The target is the restriction system protein Mrr-like N-terminal domain-containing protein from Bacteroidota.

Target sequence: MNDKDINIQHLKFTQRPIPIPVDYRPLYKISIIILVLKLCCRDNASTLLKLHLFSWILKSDSNMNVMRNYIISNYKKEIEVWNIEPALNRALQFAVADGLCEMTSTKKYKLTEKGESFYNSIIESESFTKEVEFLKFVGKNKITDSRIDEMTKQWKLQYVENK

Starting minibinder sequence: MKKEFIRYIDRIFKLADENDDSLSKPFLLNVIKAIREGRVNQEYIDYAKELLDSMKDHMAEKVADLLKEFLDLLEEEEKRQ

Computed backbone of the complex, before any changes:
């Protein structure tokens, strides 16, 4: 009866499931938005463009290394045009709807008080230690709006020269 | 790349600069990359239109409209093939 009783307990627990399992991909994207706003953005506020850049950076160890080398080389190693994805925009819509951030009158996304509490939960969970380590390395000063503007100018010039 | 595409691309960059539209530039560069890599098919065009719609509130209206015209042109060219 012991194994059957254990199986019945597991079946009974399974038969009372949590409603539809949460798709962790939106939660992952929401979490990186919150981390970027807190760790890499002045006034905890960012343009959509900057959020897309950091979403690309955090997609892989390879992308993080590319950006790290860009910074360490004093911005001399070029970065190819990154991919802009709808998944970030959808996650941002969820984050706004849930009150974690809000769009300002200047069309920036700013962390709310609820968003700061969520940030603390992310840090306490230790689920994003690699991302947090990288974002703390970047900080608020190494990838500024001016730097991002310079990146877009470099790509535009490459297009003009290669028509 | 077709001269008509180049004319649209140049107009969009110029208009984006005139309207201080930073976001439209990397969007356009992603489209240019897809053209150069031969990845522009109906699936890509649908994806790009969805992406544009989700971001246009962060773009200058005139620039977003011109981007939409360019995507429509790419769609017409794809259908001729």
């Amino acid at each position: 009866m012991n194994d059957k009783d254990i199986n019945i307990q597991h079946l009974k627990f399974t038969q009372r499931p949590i409603p539809i399992p949460v798709d962790y991909r939106p939660l992952y994207k929401i979490s990186i938005i919150i981390l970027v706003l807190k760790l890499c953005c002045r006034d905890n506020a960012s343009t959509l463009l900057k959020l897309h850049l950091f979403s690309w950076i955090l997609k892989s160890d390879s992308n993080m290394n590319v950006m790290r080398n860009y910074i360490i080389s004093n911005y001399k190693k070029e970065i190819e045009v990154w991919n802009i994805e709808p998944a970030l925009n959808r996650a941002l819509q969820f984050a706004v709807a849930d009150g974690l951030c809000e769009m300002t009158s200047t069309k920036k996304y700013k962390l709310t008080e609820k968003g700061e509490s969520f940030y603390n939960s992310i840090i306490e969970s230790e689920s994003f230690t690699k991302e947090v380590e990288f974002l703390k390395f970047v900080g608020k000063n190494k990838i500024t709006d001016s730097r991002i503007d310079e990146m877009t100018k470099q790509w535009k010039l490459q297009y003009v020269e290669n028509k | 790349m077709k001269k008509e595409f180049i004319r649209y691309i140049d107009r969009i960059f110029k208009l984006a600069d005139e309207n201080d539209d930073s976001l439209s530039k990397p969007f356009l560069l992603n489209v240019i990359k897809a053209i150069r890599e031969g990845r522009v098919n109906q699936e890509y065009i649908d994806y790009a239109k969805e992406l544009l719609d989700s971001m246009k509130d962060h773009m200058a209206e005139k620039v977003a409209d011109l981007l939409k015209e360019f995507l429509d042109l790419l769609e017409e060219e794809e259908k001729r093939q």

All structures and effects on binding described here are computed predictions, not laboratory measurements.

## Trial 1: positions 30 and 51

The starting design, the first incumbent, receives p.Asn30Leu in helix 2 and p.Leu51Ile in helix 3. Asn30 hydrogen-bonds to the backbone of target Trp82, while Leu51 rests against target Ile84 and Pro86. The pair is predicted to be severely damaging and is discarded. Leu30 touches target Val81, Asn83 and Ile84 but cannot form the hydrogen bond, and Ile51 retains only Pro86. Either loss could be responsible.

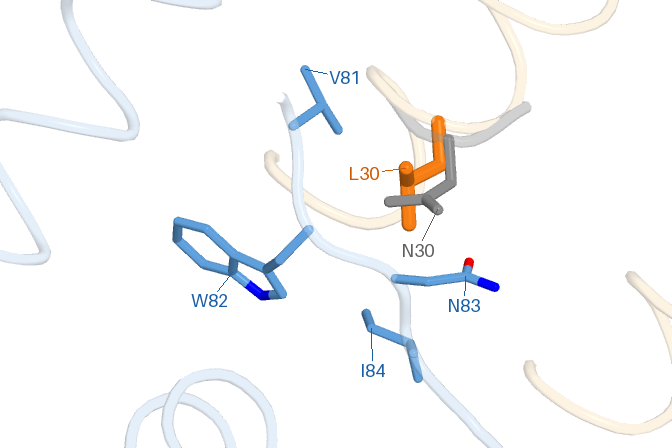
The p.Asn30Leu substitution beside target Val81 to Ile84, with the old side chain gray, the new one orange and target residues blue. Each close-up shows one of several predicted models, with close polar atoms joined by dashes; the discussion ignores those that don't recur across predictions.

## Trial 2: positions 47 and 50

In helix 3, p.Tyr47Val replaces a tyrosine that touches target Pro86 and hydrogen-bonds to the Ile84 backbone, and p.Glu50Ile replaces the salt-bridge partner of target Arg90. These substitutions are predicted to be tolerated, without gain, so the incumbent stays. Val47 still meets Pro86, whereas Ile50 has no persistent partner. Both polar interactions appear dispensable.

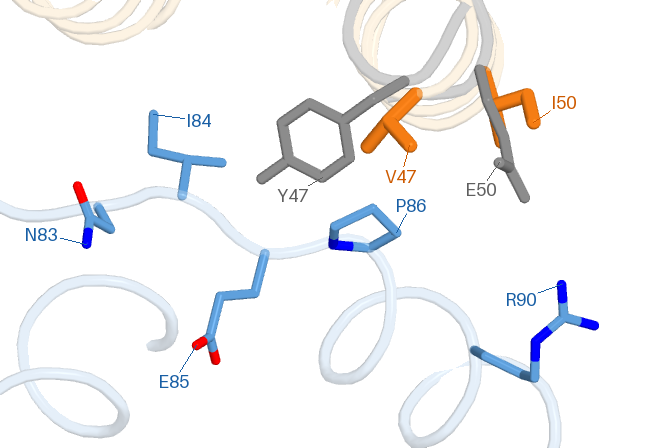
The p.Tyr47Val and p.Glu50Ile substitutions with target Ile84, Pro86 and Arg90.

## Trial 3: positions 27 and 58

This trial combines p.Phe27Ile in helix 2 with p.His58Met in helix 3. Phe27 only grazes target Ile84; His58 lies against target Leu48, Lys107 and Tyr109, hydrogen-bonding to Tyr109 and the Lys107 backbone. Predicted to be damaging, the combination is dropped. Ile27 remains marginal, and Met58 touches target Met103 and Lys107 without hydrogen bonds. That loss may outweigh new contacts elsewhere, including a bond from binder Asp10 to target Tyr159.

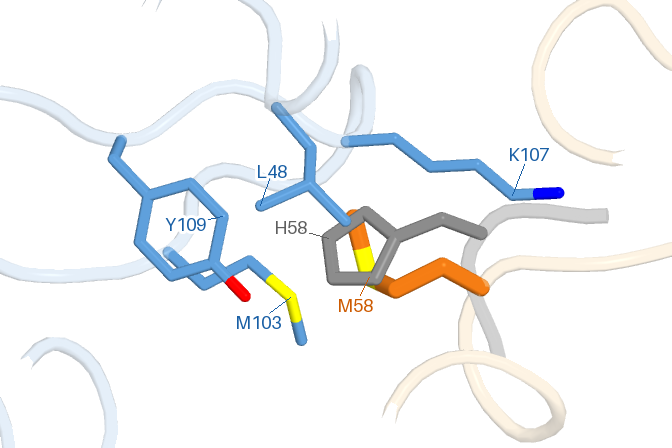
The p.His58Met substitution among target Leu48, Met103, Lys107 and Tyr109.

## Trial 4: positions 55 and 58

Here p.His58Phe replaces the same histidine, and p.Met55Ile alters a helix 3 neighbour that contacts target Leu48 and Ile84. The result is predicted to be damaging, and neither is kept. Phe58 preserves packing with target Leu48 and Tyr109 but loses Lys107 and the hydrogen bonds, while Ile55 reaches only Ile84. A ring without polar atoms and a shorter side chain at 55 are both plausible costs.

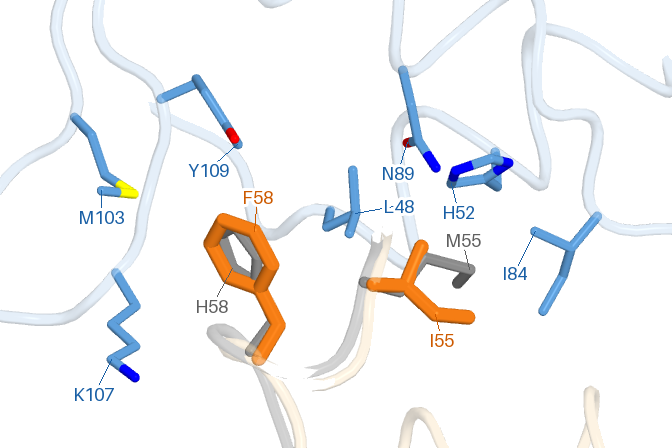
The p.His58Phe and p.Met55Ile substitutions with target Leu48, Ile84, Lys107 and Tyr109.

## Trial 5: positions 47 and 58

The substitutions p.Tyr47Leu and p.His58Trp exchange the helix 3 residues that bond to the target backbone at Ile84 and Lys107, respectively. Together they are predicted to be highly damaging, and the incumbent stands. Leu47 makes no lasting contact, and Trp58 touches target Leu48 and Tyr109 without hydrogen bonding. Weakening two separate attachment points may loosen the whole helix.

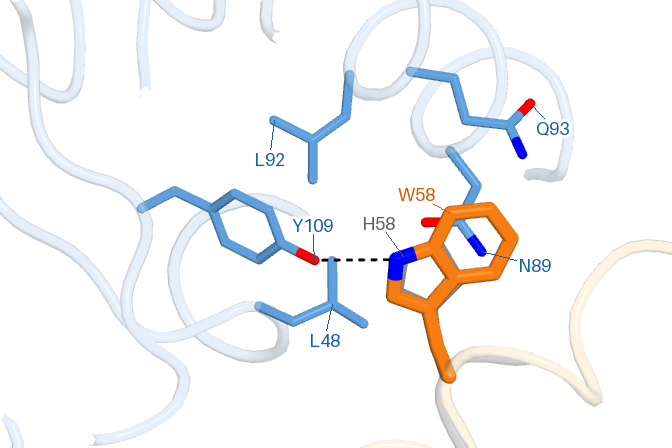
The p.His58Trp substitution near target Leu48 and Tyr109, with the old binder superimposed on the new pose.

## Trial 6: positions 30 and 51

With p.Asn30Met and p.Leu51Val, the binder again changes its link to the backbone of target Trp82 and its packing against Ile84 and Pro86. This variant is predicted to be severely damaging and is rejected. Val51 keeps both partners, but Met30 offers only packing, against target Asn83 and Ile84, and binder His58 separates from target Lys107. The missing Trp82 bond, shared with trial 1, is a likely contributor.

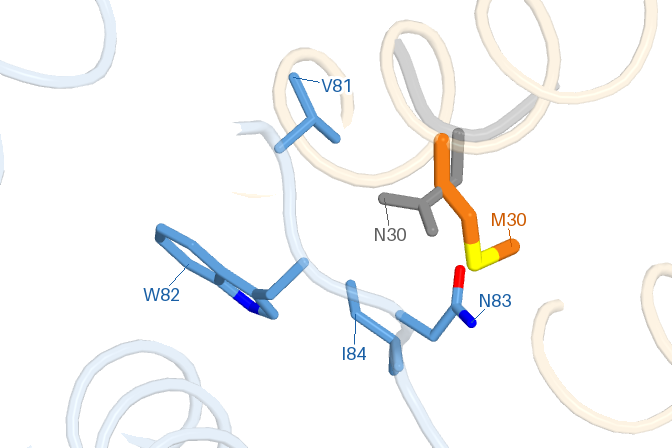
The p.Asn30Met substitution alongside target Val81 to Ile84.

## Trial 7: position 55

Alone, p.Met55Phe puts an aromatic ring where methionine meets target Leu48 and Ile84. It is predicted to be damaging, so methionine remains. Phe55 keeps those partners and adds target His52 and Asn89, so the contacts do not explain the result. Possibly a flexible chain fits this space better than a rigid ring.

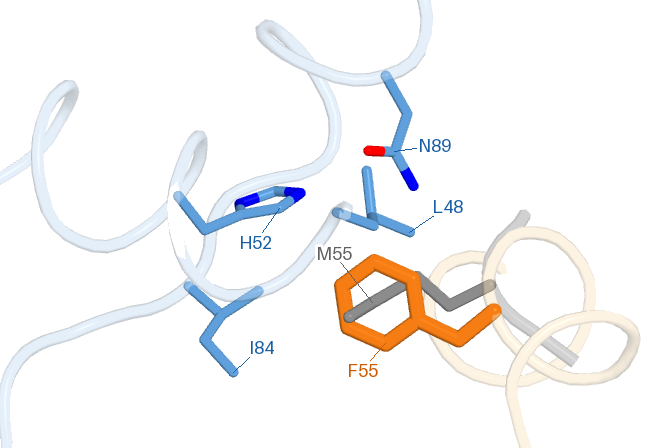
The p.Met55Phe substitution among target Leu48, His52, Ile84 and Asn89.

## Trial 8: positions 29 and 50

In helix 2, p.Leu29Phe enlarges a residue lying against target Val81 and Trp155, while p.Glu50Ser removes the helix 3 carboxylate paired with target Arg90. The pair is predicted to be advantageous and gives a new incumbent. Phe29 retains the leucine's partners and adds target Lys156; Ser50 has no stable contact. Broader nonpolar packing by the ring is the likelier explanation, although the substitutions are not tested separately.

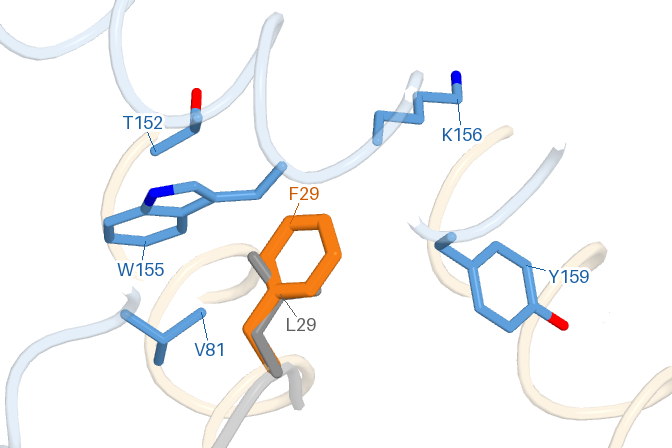
The p.Leu29Phe substitution with target Val81, Trp155 and Lys156.

## Trial 9: positions 29 and 30

Next, p.Phe29Tyr adds a hydroxyl to the ring touching target Val81, Trp155 and Lys156, and p.Asn30Ile replaces the amide that bonds to target Trp82 and touches Asn83. The change is predicted to be strongly damaging and is not adopted. Tyr29 loses Lys156, Ile30 meets target Val81, Asn83 and Ile84 without a hydrogen bond, and binder Pro26, Met55 and His58 also shed contacts. All three nonpolar replacements of Asn30 thus accompany large setbacks, which implicates its amide without isolating it.

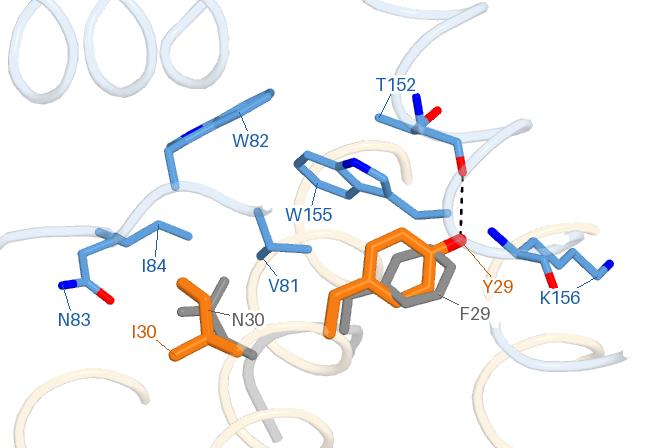
The p.Phe29Tyr and p.Asn30Ile substitutions with target Val81 to Ile84, Trp155 and Lys156.

## Trial 10: positions 26 and 58

This trial joins p.Pro26Asn in helix 2 to p.His58Leu. Pro26 contacts target Leu49, Thr152 and Trp155, and His58 engages target Leu48, Lys107 and Tyr109. The combination is predicted to be tolerated, leaving the incumbent in place. Asn26 touches target Leu49, Ile84 and Trp155 and bonds to the Trp82 backbone, while binder Lys25 gains a bond to target Thr152. Leu58 merely rests against target Leu48 and Met103. Gains around position 26 may offset the loss of the histidine's hydrogen bonds.

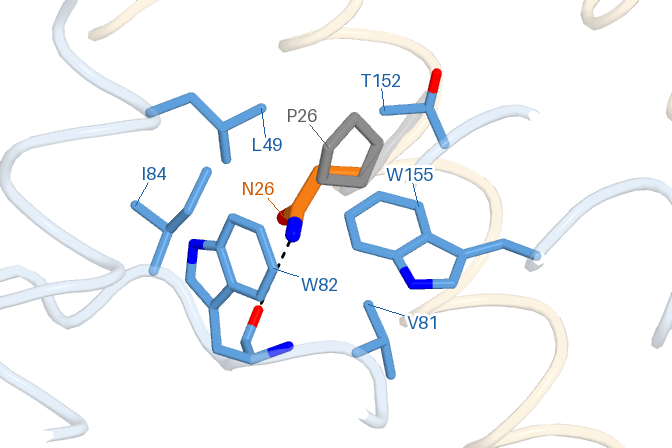
The p.Pro26Asn substitution near target Leu49, Trp82, Ile84 and Trp155.

## Trial 11: position 54

The substitution p.Ser54His enlarges a helix 3 residue that hydrogen-bonds to target Asn89. It is predicted to be severely damaging, and serine is retained. The binder can no longer be placed reliably on the target, so new contacts cannot be assigned. One possibility is that the imidazole ring crowds a space suited to a small side chain.

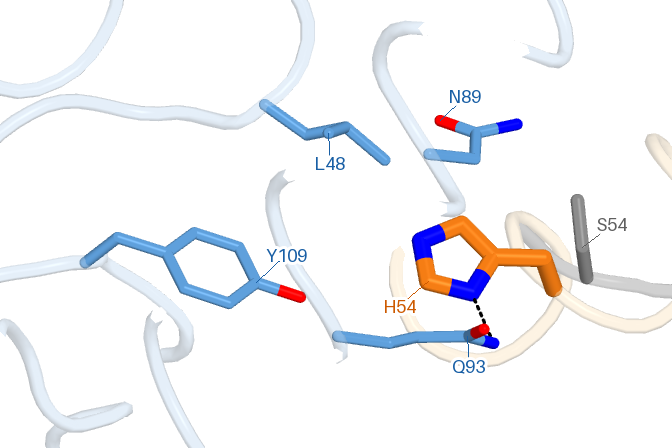
The p.Ser54His substitution with target Leu48, Asn89, Gln93 and Tyr109.

## Trial 12: positions 13 and 47

In helix 1, p.Phe13Leu shrinks a residue touching target Lys156 and Tyr159; in helix 3, p.Tyr47Phe removes the hydroxyl bonded to the backbone of target Ile84. Together they are predicted to be advantageous, and both enter the incumbent. Leu13 keeps Tyr159, Phe47 keeps target Pro86, and binder Phe29 now reaches Tyr159 too. The smaller leucine may let Phe29 settle more closely, or removing the hydroxyl may reduce the cost of shedding water. Neither substitution can be credited alone.

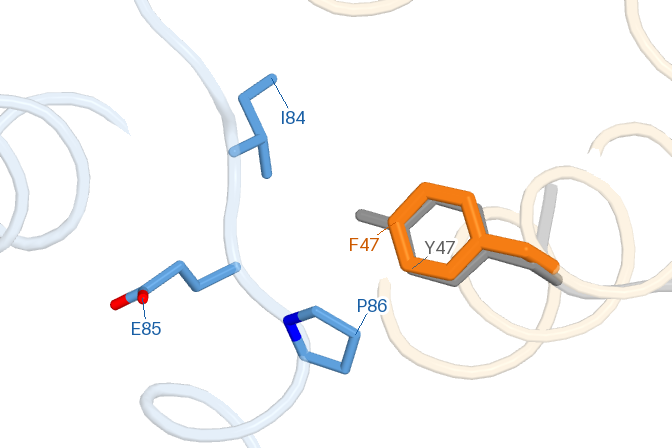
The p.Tyr47Phe substitution beside target Ile84, Glu85 and Pro86.

## Trial 13: position 26

With p.Pro26Trp, a large indole replaces the proline lying against target Leu49, Thr152 and Trp155. This substitution is predicted to be advantageous and is carried forward. Trp26 spans target Leu49, His52, Trp82, Ile84 and Trp155 and hydrogen-bonds to the Trp82 backbone. Binder Leu23 and Lys25 gain target Leu48 and Thr152, respectively, although binder Lys33 leaves target Val81. Better filling of a largely hydrophobic hollow probably contributes.

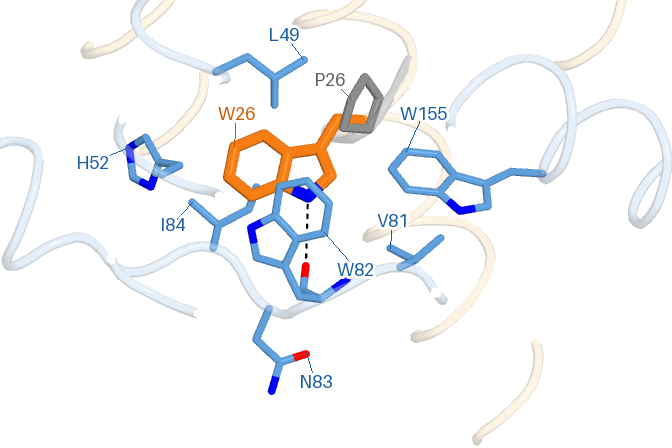
The p.Pro26Trp substitution among target Leu49, His52, Trp82, Ile84 and Trp155.

## Trial 14: position 26

That tryptophan, with its broad packing and backbone bond, gives way to a small branched residue in p.Trp26Val. The exchange is predicted to be tolerated, and Trp26 stays in the incumbent. Val26 still touches target Leu49, Trp82, Ile84 and Trp155 but lacks the hydrogen bond. Binder Lys25 forms a salt bridge with target Asp149, and binder Lys33 regains target Val81. These contacts may compensate, or the earlier gain may owe more to replacing proline and reaching Trp82 and Ile84 than to the indole itself.

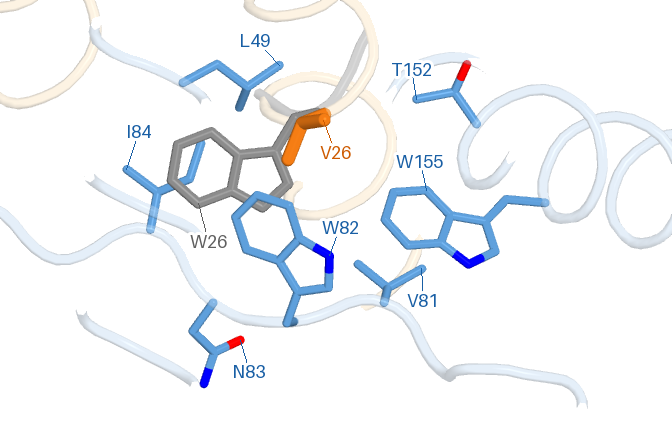
The p.Trp26Val substitution with target Leu49, Trp82, Ile84 and Trp155.

## Trial 15: position 22

Early in helix 2, p.Ser22Arg replaces a serine hydrogen-bonded to target Asp149. It is predicted to be tolerated but neutral, and is not retained. Arg22 forms a salt bridge with Asp149 and also leans on target Ile148. The costs of desolvating and ordering a long charged side chain may cancel the added attraction.

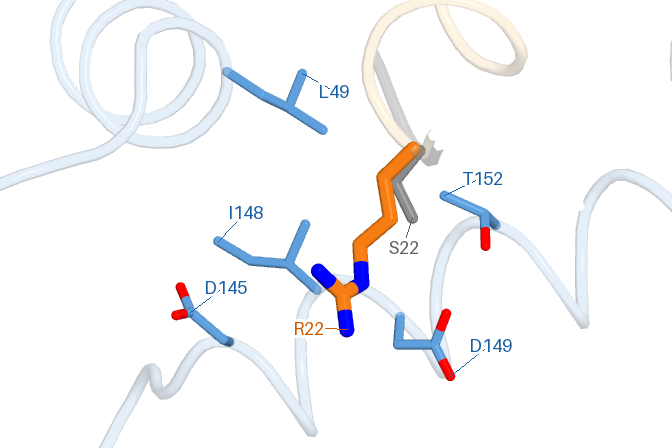
The p.Ser22Arg substitution near target Ile148 and Asp149.

## Trial 16: positions 36 and 51

Here p.Arg36Glu reverses the charge of a helix 2 residue that brushes target Tyr159 and Asn162, and p.Leu51Phe enlarges the side chain against target Ile84 and Pro86. The pair is predicted to be tolerated, and the incumbent is unchanged. Glu36 has no regular partner, while Phe51 keeps the leucine's contacts and adds target His52. Binder Ile32 and Met55 lose target Tyr159 and Ile84, respectively, suggesting that packing is redistributed with little net benefit.

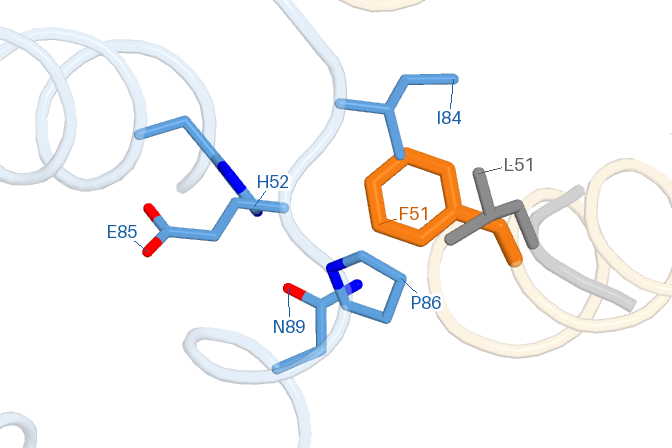
The p.Leu51Phe substitution beside target His52, Ile84 and Pro86.

## The resulting design and the target's preferences

The best design is the incumbent from trial 13, carrying p.Phe13Leu, p.Pro26Trp, p.Leu29Phe, p.Tyr47Phe and p.Glu50Ser. Relative to the start, this set is predicted to be strongly advantageous, and its interface is modelled with confidence.

Final sequence: MKKEFIRYIDRILKLADENDDSLSKWFLFNVIKAIREGRVNQEYIDFAKSLLDSMKDHMAEKVADLLKEFLDLLEEEEKRQ

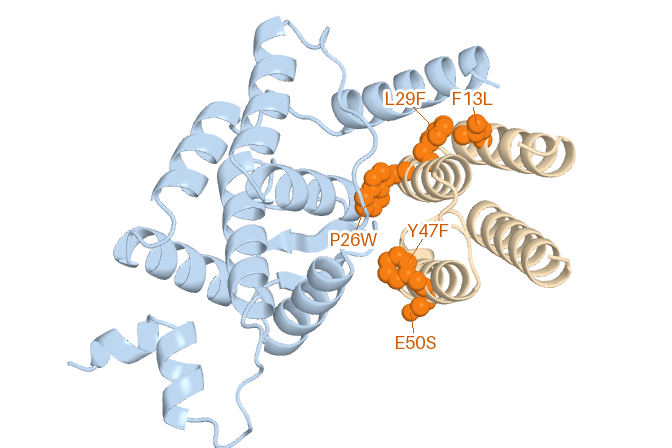
The whole final complex, with the target pale blue, the binder pale orange and side chains that differ from the start as orange spheres.

The predictions favour a hydrophobic binder face over target Leu49, Val81, Ile84, Pro86, Trp155 and Tyr159. On the binder, this means tryptophan or valine at 26 and, on evidence from paired substitutions, phenylalanine at 29 and 47, leucine at 13, and leucine or phenylalanine at 51. Methionine is preferred at 55. They also favour specific polar groups: binder Asn30 facing the backbone of target Trp82, a small serine at 54 and, less strictly, His58 beside target Lys107 and Tyr109.

Salt bridges from binder positions 22 and 50 appear optional. The predictions argue against nonpolar residues at 30, histidine at 54, phenylalanine at 55, and giving up the hydrogen bonds of His58 without a compensating gain elsewhere.